# Tuning a minibinder against a BON domain-containing protein

The surface we were looking at had two neighbouring parts: a loop carrying small hydrophobic residues between charged ones, and a helix presenting a tyrosine. It belonged to a BON domain-containing protein from Hyphomicrobiales, and a helical minibinder of 73 residues lay across it.

The target: MGSYREDVRTQVLNALHWDVAVPRHRVAVEVKDGWVTMSGQVDLPYQRQCAESDVRHVPGVVGVINQIRLPGETAQGASSGI

The starting binder: SRVEEARREFYIIKEEKGIEAAAVAQLRLVKEGKADVFLRTVEEPDEQIRREMESFAGPGNFAEIIEKAKEQQ

Predicted complex (target, then binder):
């Protein structure tokens, strides 16, 4: 086991920070036991997909829960309003 | 040149896989440390790649992409 300075959360944040495809100010992350939960709102599907791909490639990530929303996801991301 | 190759790849990928795949491939250049190639590719004289990527990503998103790429070159 080498001298591993950075925890998984810091590596996840760095991976997202350097990807210009991801609007970093709109994505929040939480990490627990190697599980990464992403939340926030982005404009386009590729932004959500690229964020998940970045996180999955970080060593130590066990799984990803992608709760990032797109505009117009009212049926799934908003309170009920029928 | 590397810029000409990047432009050619944009159109090949767009033809085969569509604008999203082509745009994401261009953005990957920045992630690979080739922000200068990306920036010069979108500044071609006829601006065709710039317009297609801007239309796909939206002007606000594309402006942010350009600013971040400039910080990384």
């Amino acid at each position: 086991m080498g001298s591993y300075r950075e925890d998984v959360r810091t590596q996840v944040l760095n991976a997202l920070h350097w990807d210009v495809a991801v609007p970093r100010h709109r994505v929040a992350v939480e990490v627990k036991d190697g599980w990464v939960t992403m939340s926030g709102q982005v404009d386009l599907p590729y932004q959500r997909q690229c964020a998940e791909s970045d996180v999955r490639h970080v060593p130590g990530v066990v799984g990803v829960i992608n709760q990032i929303r797109l505009p117009g996801e009212t049926a799934q991301g908003a309170s009920s309003g029928i | 040149s590397r810029v000409e190759e990047a432009r050619r790849e944009f159109y090949i990928i767009k033809e085969e896989k569509g604008i999203e795949a082509a745009a994401v491939a261009q953005l990957r250049l920045v992630k690979e440390g080739k922000a200068d190639v990306f920036l010069r590719t979108v500044e071609e004289p006829d601006e065709q790649i710039r317009r297609e990527m801007e239309s796909f990503a939206g002007p606000g998103n594309f402006a942010e992409i350009i600013e971040k790429a400039k910080e990384q070159q």

Binder residues L27, V30, I65 and K68 gathered around V20 in the target's loop, while binder E20, V24, L27 and F56 met the target's Y46. Each variant was built on the best design so far, which I will call the working design. Every effect on binding that I describe came from predicted structures, and none was measured in a laboratory.

## 1. K31N

Predicted affinity for the target was reduced after K31N. The lysine, on binder helix 2, had formed a salt bridge with target D54. The shorter, neutral asparagine hydrogen-bonded to target D19 and the V20 backbone instead, which apparently did not make up for the lost charge pair.

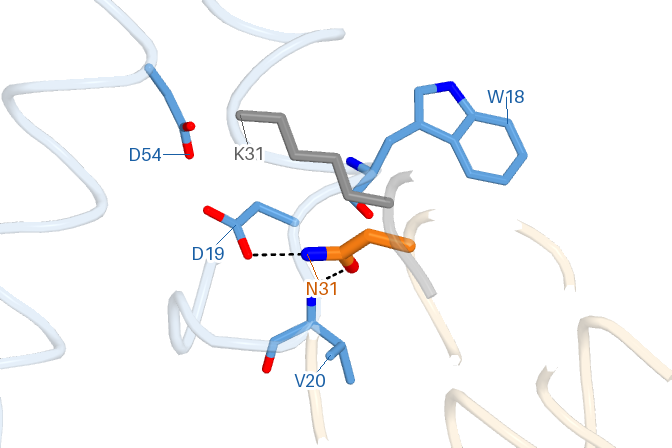
K31N beside target W18, D19, V20 and D54, with the old side chain gray, the new one orange and target residues blue. Each close-up shows one of several predicted models, with close polar atoms joined by dashes; some don't hold up in repeat predictions, and the text doesn't count them.

## 2. N61E/K68R

Set against the working design, N61E/K68R was predicted to bind far worse. On binder helix 5, N61 had hydrogen-bonded to target D43 and Q47, and K68 had rested on target V20. The variant could not be placed reliably on the target, and neither mutation could be blamed alone.

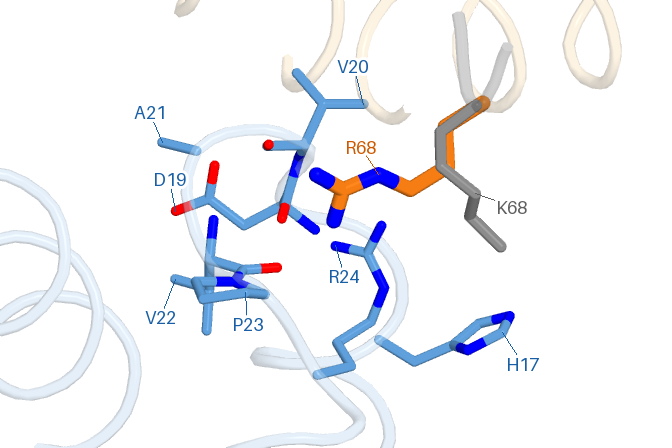
K68R laid onto the earlier pose, near target H17 and D19 through R24.

## 3. E20A

Once the binder underwent E20A, the complex was expected to form far less readily. The glutamate on helix 2 had lain against target Y46. Alanine may have been too short to cover that ring, though no dependable arrangement emerged to confirm it.

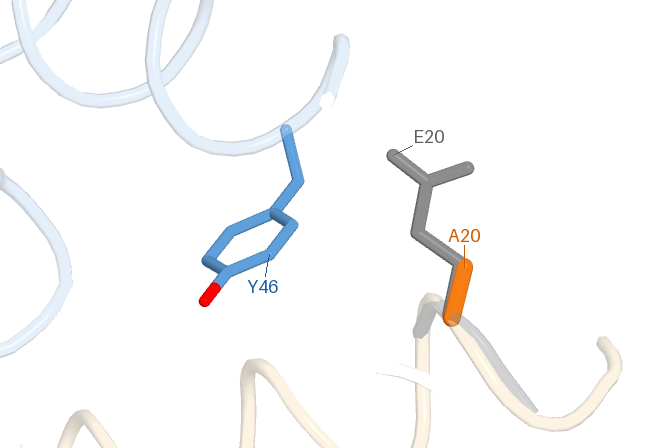
E20A laid onto the earlier pose, beside target Y46.

## 4. A57I

The A57I form was predicted to grip the target much less tightly. The alanine on helix 4 had only grazed target L44 and Y46. Isoleucine offered more hydrophobic surface, yet the binder's position became uncertain, and the contacts did not explain why.

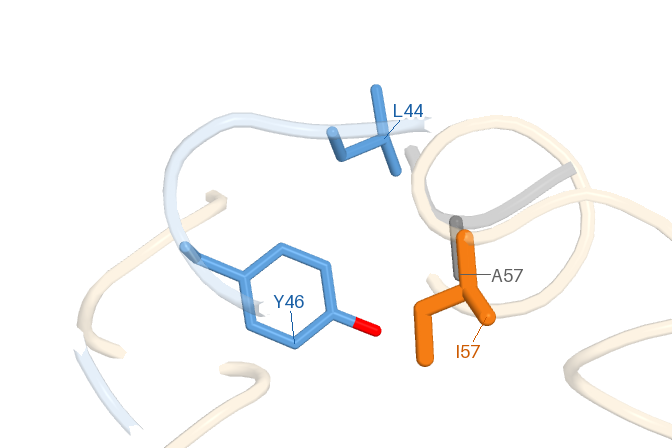
A57I beside target L44 and Y46.

## 5. N61L

With N61L, computed affinity fell sharply, and no convincing complex remained. Leucine's side chain could not supply the hydrogen bonds that asparagine had made to target D43 and Q47, and the starting design may have depended on them.

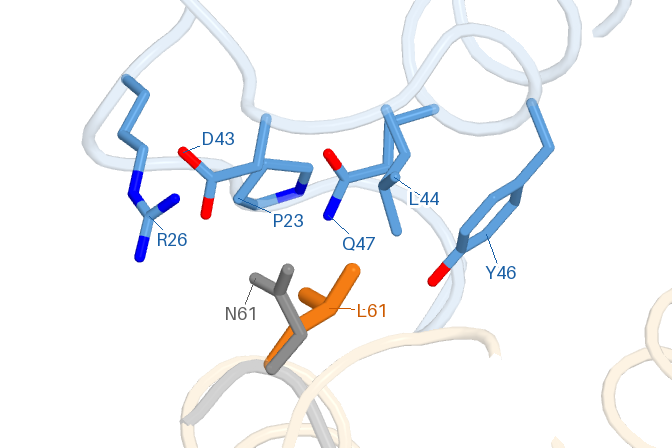
N61L superimposed on the earlier pose, among target P23, R26, D43, L44, Y46 and Q47.

## 6. E64Q/A69I

With E64Q/A69I in place, the binder appeared to fall far short of the working design in predicted binding. On helix 5, E64 had made no lasting contact, and A69 had just brushed target V20. The isoleucine might have crowded that spot, but with paired mutations and an unresolved complex, this remained a guess.

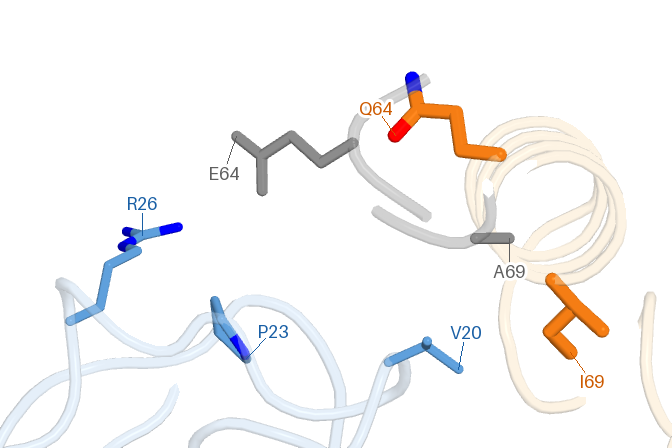
E64Q/A69I near target V20, P23 and R26.

## 7. A69L

Modelled affinity was greatly reduced after A69L, and the binder again had no settled position. This time the alanine at the edge of target V20 had been replaced on its own, which strengthened the suspicion that there was little room there for a bulky side chain.

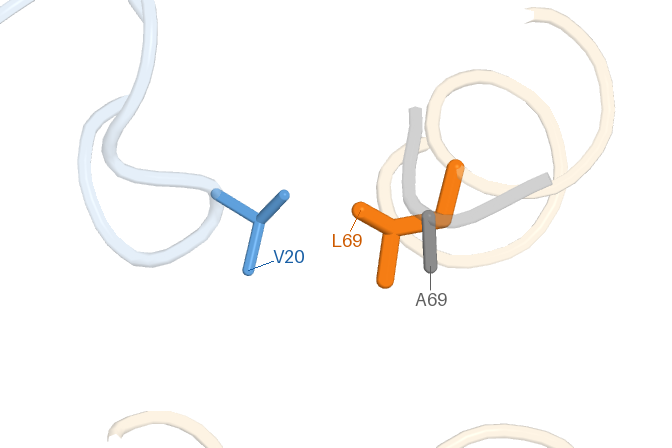
A69L laid onto the earlier pose, beside target V20.

## 8. V30I/E64K

The predicted binding of V30I/E64K was judged far worse than the working design's. One mutation enlarged a helix 2 residue already touching target V20, and the other reversed a charge that had no regular partner on the target. With no trustworthy complex, crowding and charge effects could not be separated.

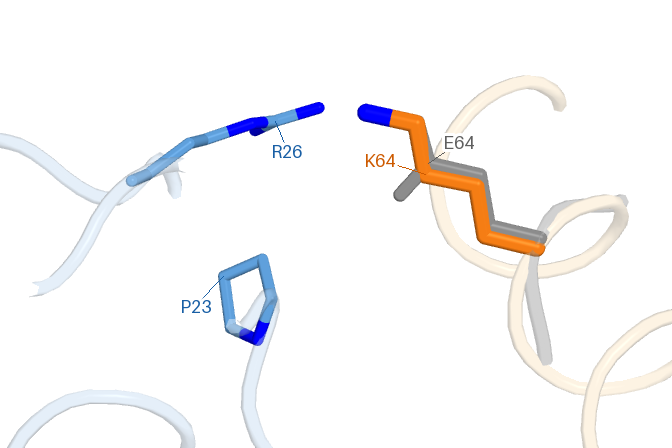
E64K superimposed on the earlier pose, near target P23 and R26.

## 9. K31W

After K31W, the complex was expected to form much less readily, and its geometry was unclear. Like asparagine, tryptophan removed the positive charge that paired with target D54, suggesting that this charge mattered. The starting binder was therefore still the working design.

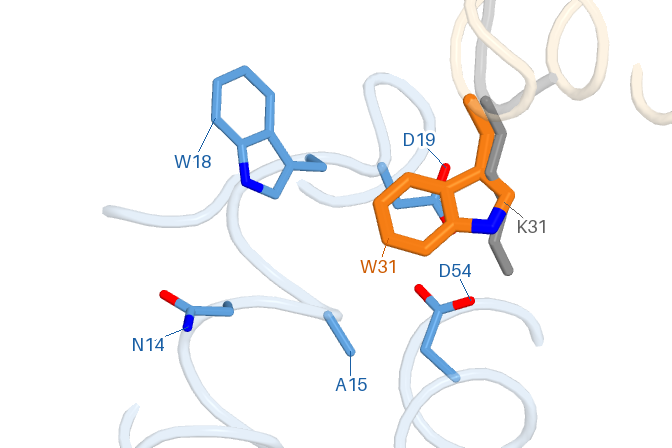
K31W laid onto the earlier pose, among target N14, A15, W18, D19 and D54.

## 10. K68R/Q72R

The K68R/Q72R form was predicted to grip the target far more tightly, and it became the working design. Lysine 68 had simply leaned on target V20. Arginine kept that contact, reached target R24, and hydrogen-bonded to the target backbone at H17, D19 and V22. Its guanidinium group carried several hydrogen-bond donors, a good match for a loop's exposed carbonyls.

Binder R72, like the glutamine before it, lay on target W18 and bonded to its backbone, while binder K31 gained a salt bridge with target D19. The richer contacts pointed to position 68, but the gain belonged to the pair.

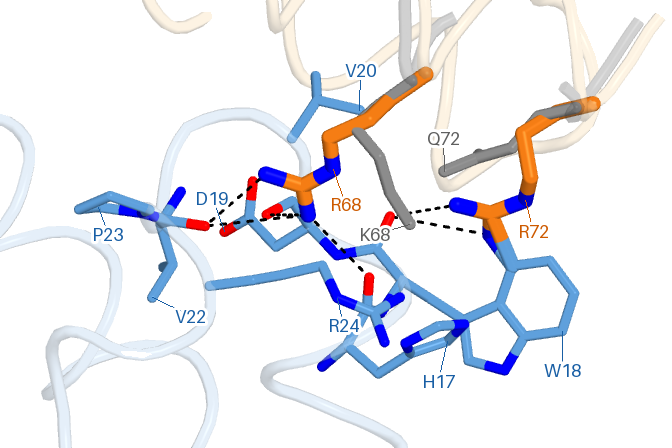
K68R/Q72R against target H17, W18, D19, V20, V22, P23 and R24.

## 11. E20M

With E20M, predicted affinity fell. The methionine settled against target Q49 instead of Y46, and binder K31 lost its bridge to target D19. As with alanine, giving up the glutamate's contact with the tyrosine was a plausible cost.

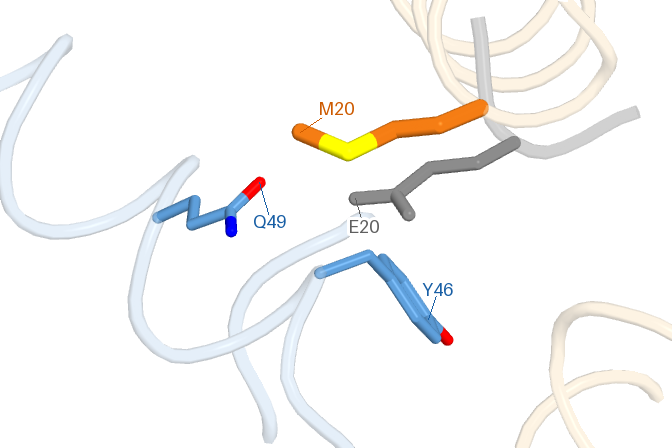
E20M with target Y46 and Q49.

## 12. L27F

With L27F in place, the binder appeared roughly to match the working design in computed binding. In that design, the helix 2 leucine touched target V20 and A21. Phenylalanine touched both and reached target Y46 too, so the site seemed to tolerate a ring without rewarding it. Leucine stayed.

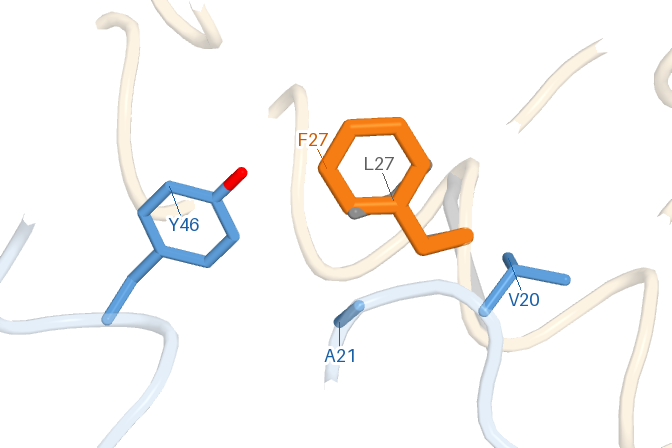
L27F with target V20, A21 and Y46.

## 13. R68A

Predicted affinity dropped steeply after R68A. Alanine still touched target V20, but the backbone bonds to target H17, D19 and V22 vanished, along with the contact on target R24. This single mutation supported the idea that arginine's hold on the loop mattered well beyond simple packing on the valine.

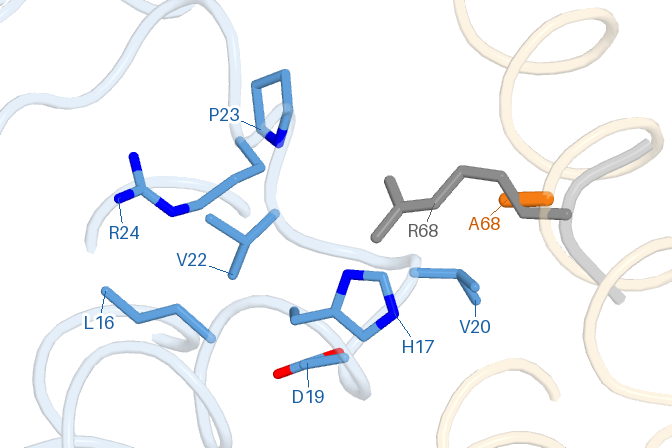
R68A near target L16, H17, D19, V20, V22, P23 and R24.

## 14. A57I

Compared with the working design, now carrying both arginines, A57I was predicted to bind better, and it was kept. Isoleucine packed against target Y46, which alanine had scarcely reached. Elsewhere, binder E64 gained a bond to the backbone of target R24, and binder K31 lost its bridge to target D19.

Remember that this same mutation had fared very badly in the starting binder. Perhaps the extra packing could pay off only once the loop was anchored.

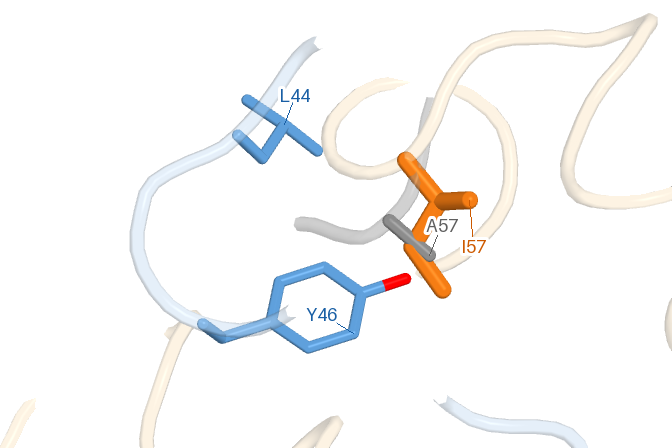
A57I next to target L44 and Y46.

## 15. N61E

When the binder underwent N61E, the complex was expected to form more readily, so this mutation joined the working design too. Asparagine's hydrogen bond to target D43 gave way to packing on target P23, and binder E64 lost its new backbone bond. Those contacts did not readily explain a gain. N61E had done very poorly alongside K68R alone, so its value apparently depended on binder R72, I57 or both.

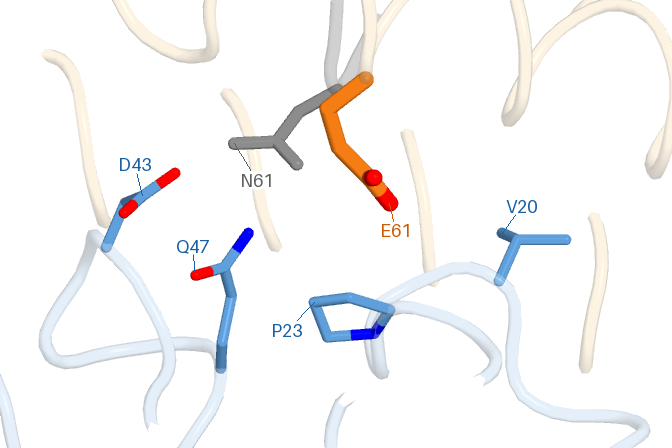
N61E among target V20, P23, D43 and Q47.

## 16. E20L/E71W

The E20L/E71W form was modelled as gripping far less tightly, with no reliable placement. Binder E20 had covered target Y46 and bonded to its backbone, while E71, on helix 5, had formed a salt bridge with target R24. Hydrophobic replacements could preserve neither polar interaction, though their separate costs were unknown.

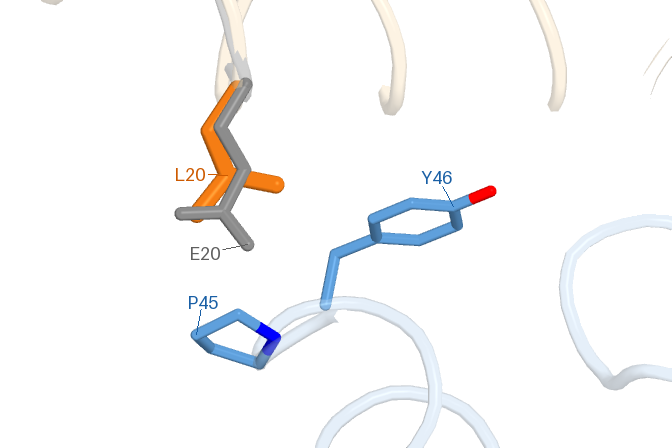
E20L laid onto the earlier pose, beside target P45 and Y46.

## 17. E64W

With E64W, computed affinity fell. Glutamate had only skimmed target R24, and tryptophan found a contact on target H25. However, target R24 lost both its packing with binder R68 and its salt bridge with binder E71, which probably outweighed the addition.

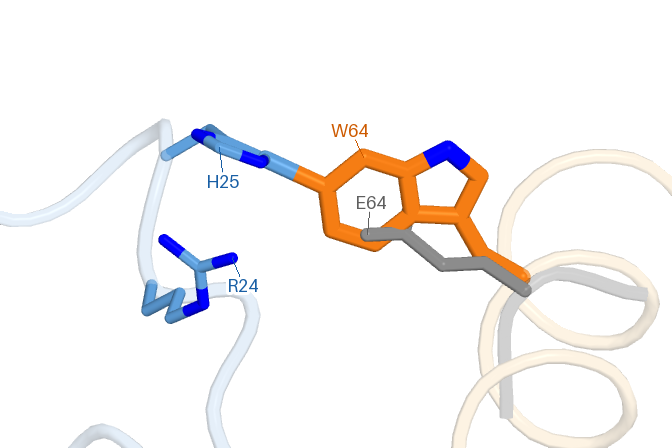
E64W beside target R24 and H25.

## 18. L27F/E71I

With L27F/E71I in place, the binder was predicted to underperform the working design. Phenylalanine kept leucine's partners, target V20, A21 and Y46. Isoleucine 71 traded the salt bridge with target R24 for packing on target W18, and binder I57 came away from target Y46. Since L27F had been neutral earlier, the lost bridge was the likelier cause, although this variant did not isolate it.

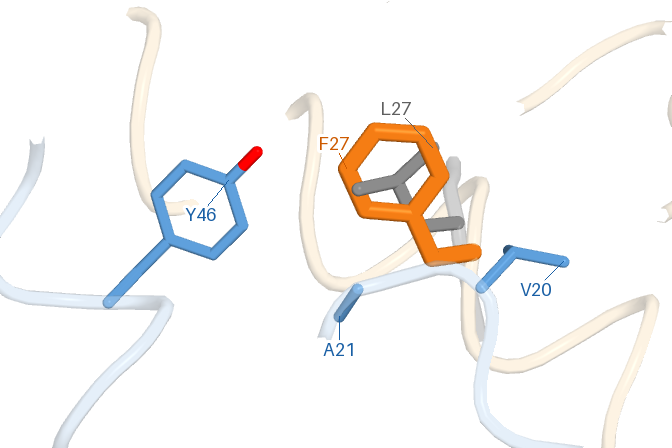
L27F against target V20, A21 and Y46.

## 19. E61H

Predicted affinity was much reduced after E61H. Histidine retained the contact with target P23 and even added a hydrogen bond to target Q47, so the contacts left this large loss unexplained. Glutamate stayed.

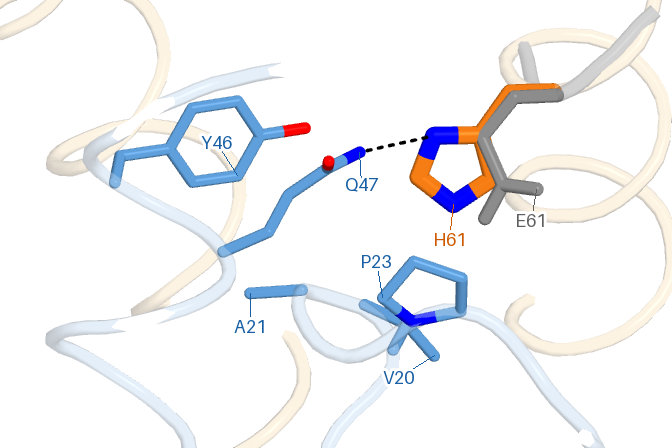
E61H among target V20, A21, P23, Y46 and Q47.

## What the predictions favored

The best design overall was variant 15, carrying A57I/N61E/K68R/Q72R. It was predicted to bind far better than the start, with a confidently modelled interface.

Its sequence: SRVEEARREFYIIKEEKGIEAAAVAQLRLVKEGKADVFLRTVEEPDEQIRREMESFIGPGEFAEIIERAKERQ

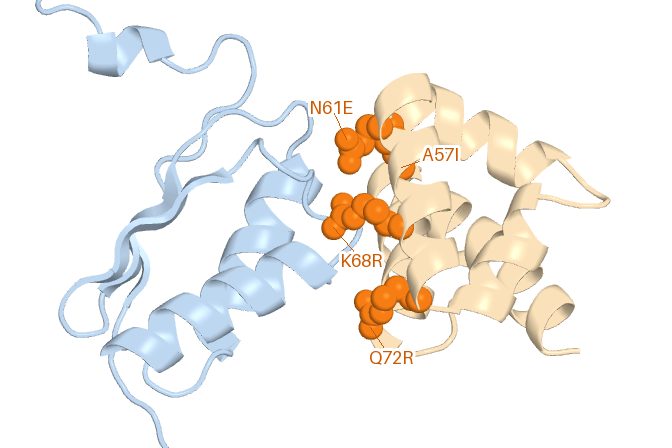
The final complex, with the target pale blue, the binder pale orange and the side chains of A57I/N61E/K68R/Q72R as orange spheres.

So what did this target want? Above all, the predictions favored arginine at binder position 68, bonding to the loop's backbone, accompanied by arginine at 72 against target W18. Hydrophobic binder residues at 27, 30 and 65 covered target V20, and those at 24, 27 and 56 covered target Y46. Isoleucine at binder position 57 and then glutamate at 61 helped, but only in designs that already had both arginines.

Around that core, the predictions favored keeping the binder's charged residues: K31 for target D54, E20 for target Y46 and, less certainly, E71 for target R24. They disfavored hydrophobic replacements at those positions, tryptophan at 64 and histidine at 61, as well as leucine at 61 or bulk at 69, both tested only in the starting binder. A new contact was never enough by itself, because its value depended on what it displaced and on the design that received it.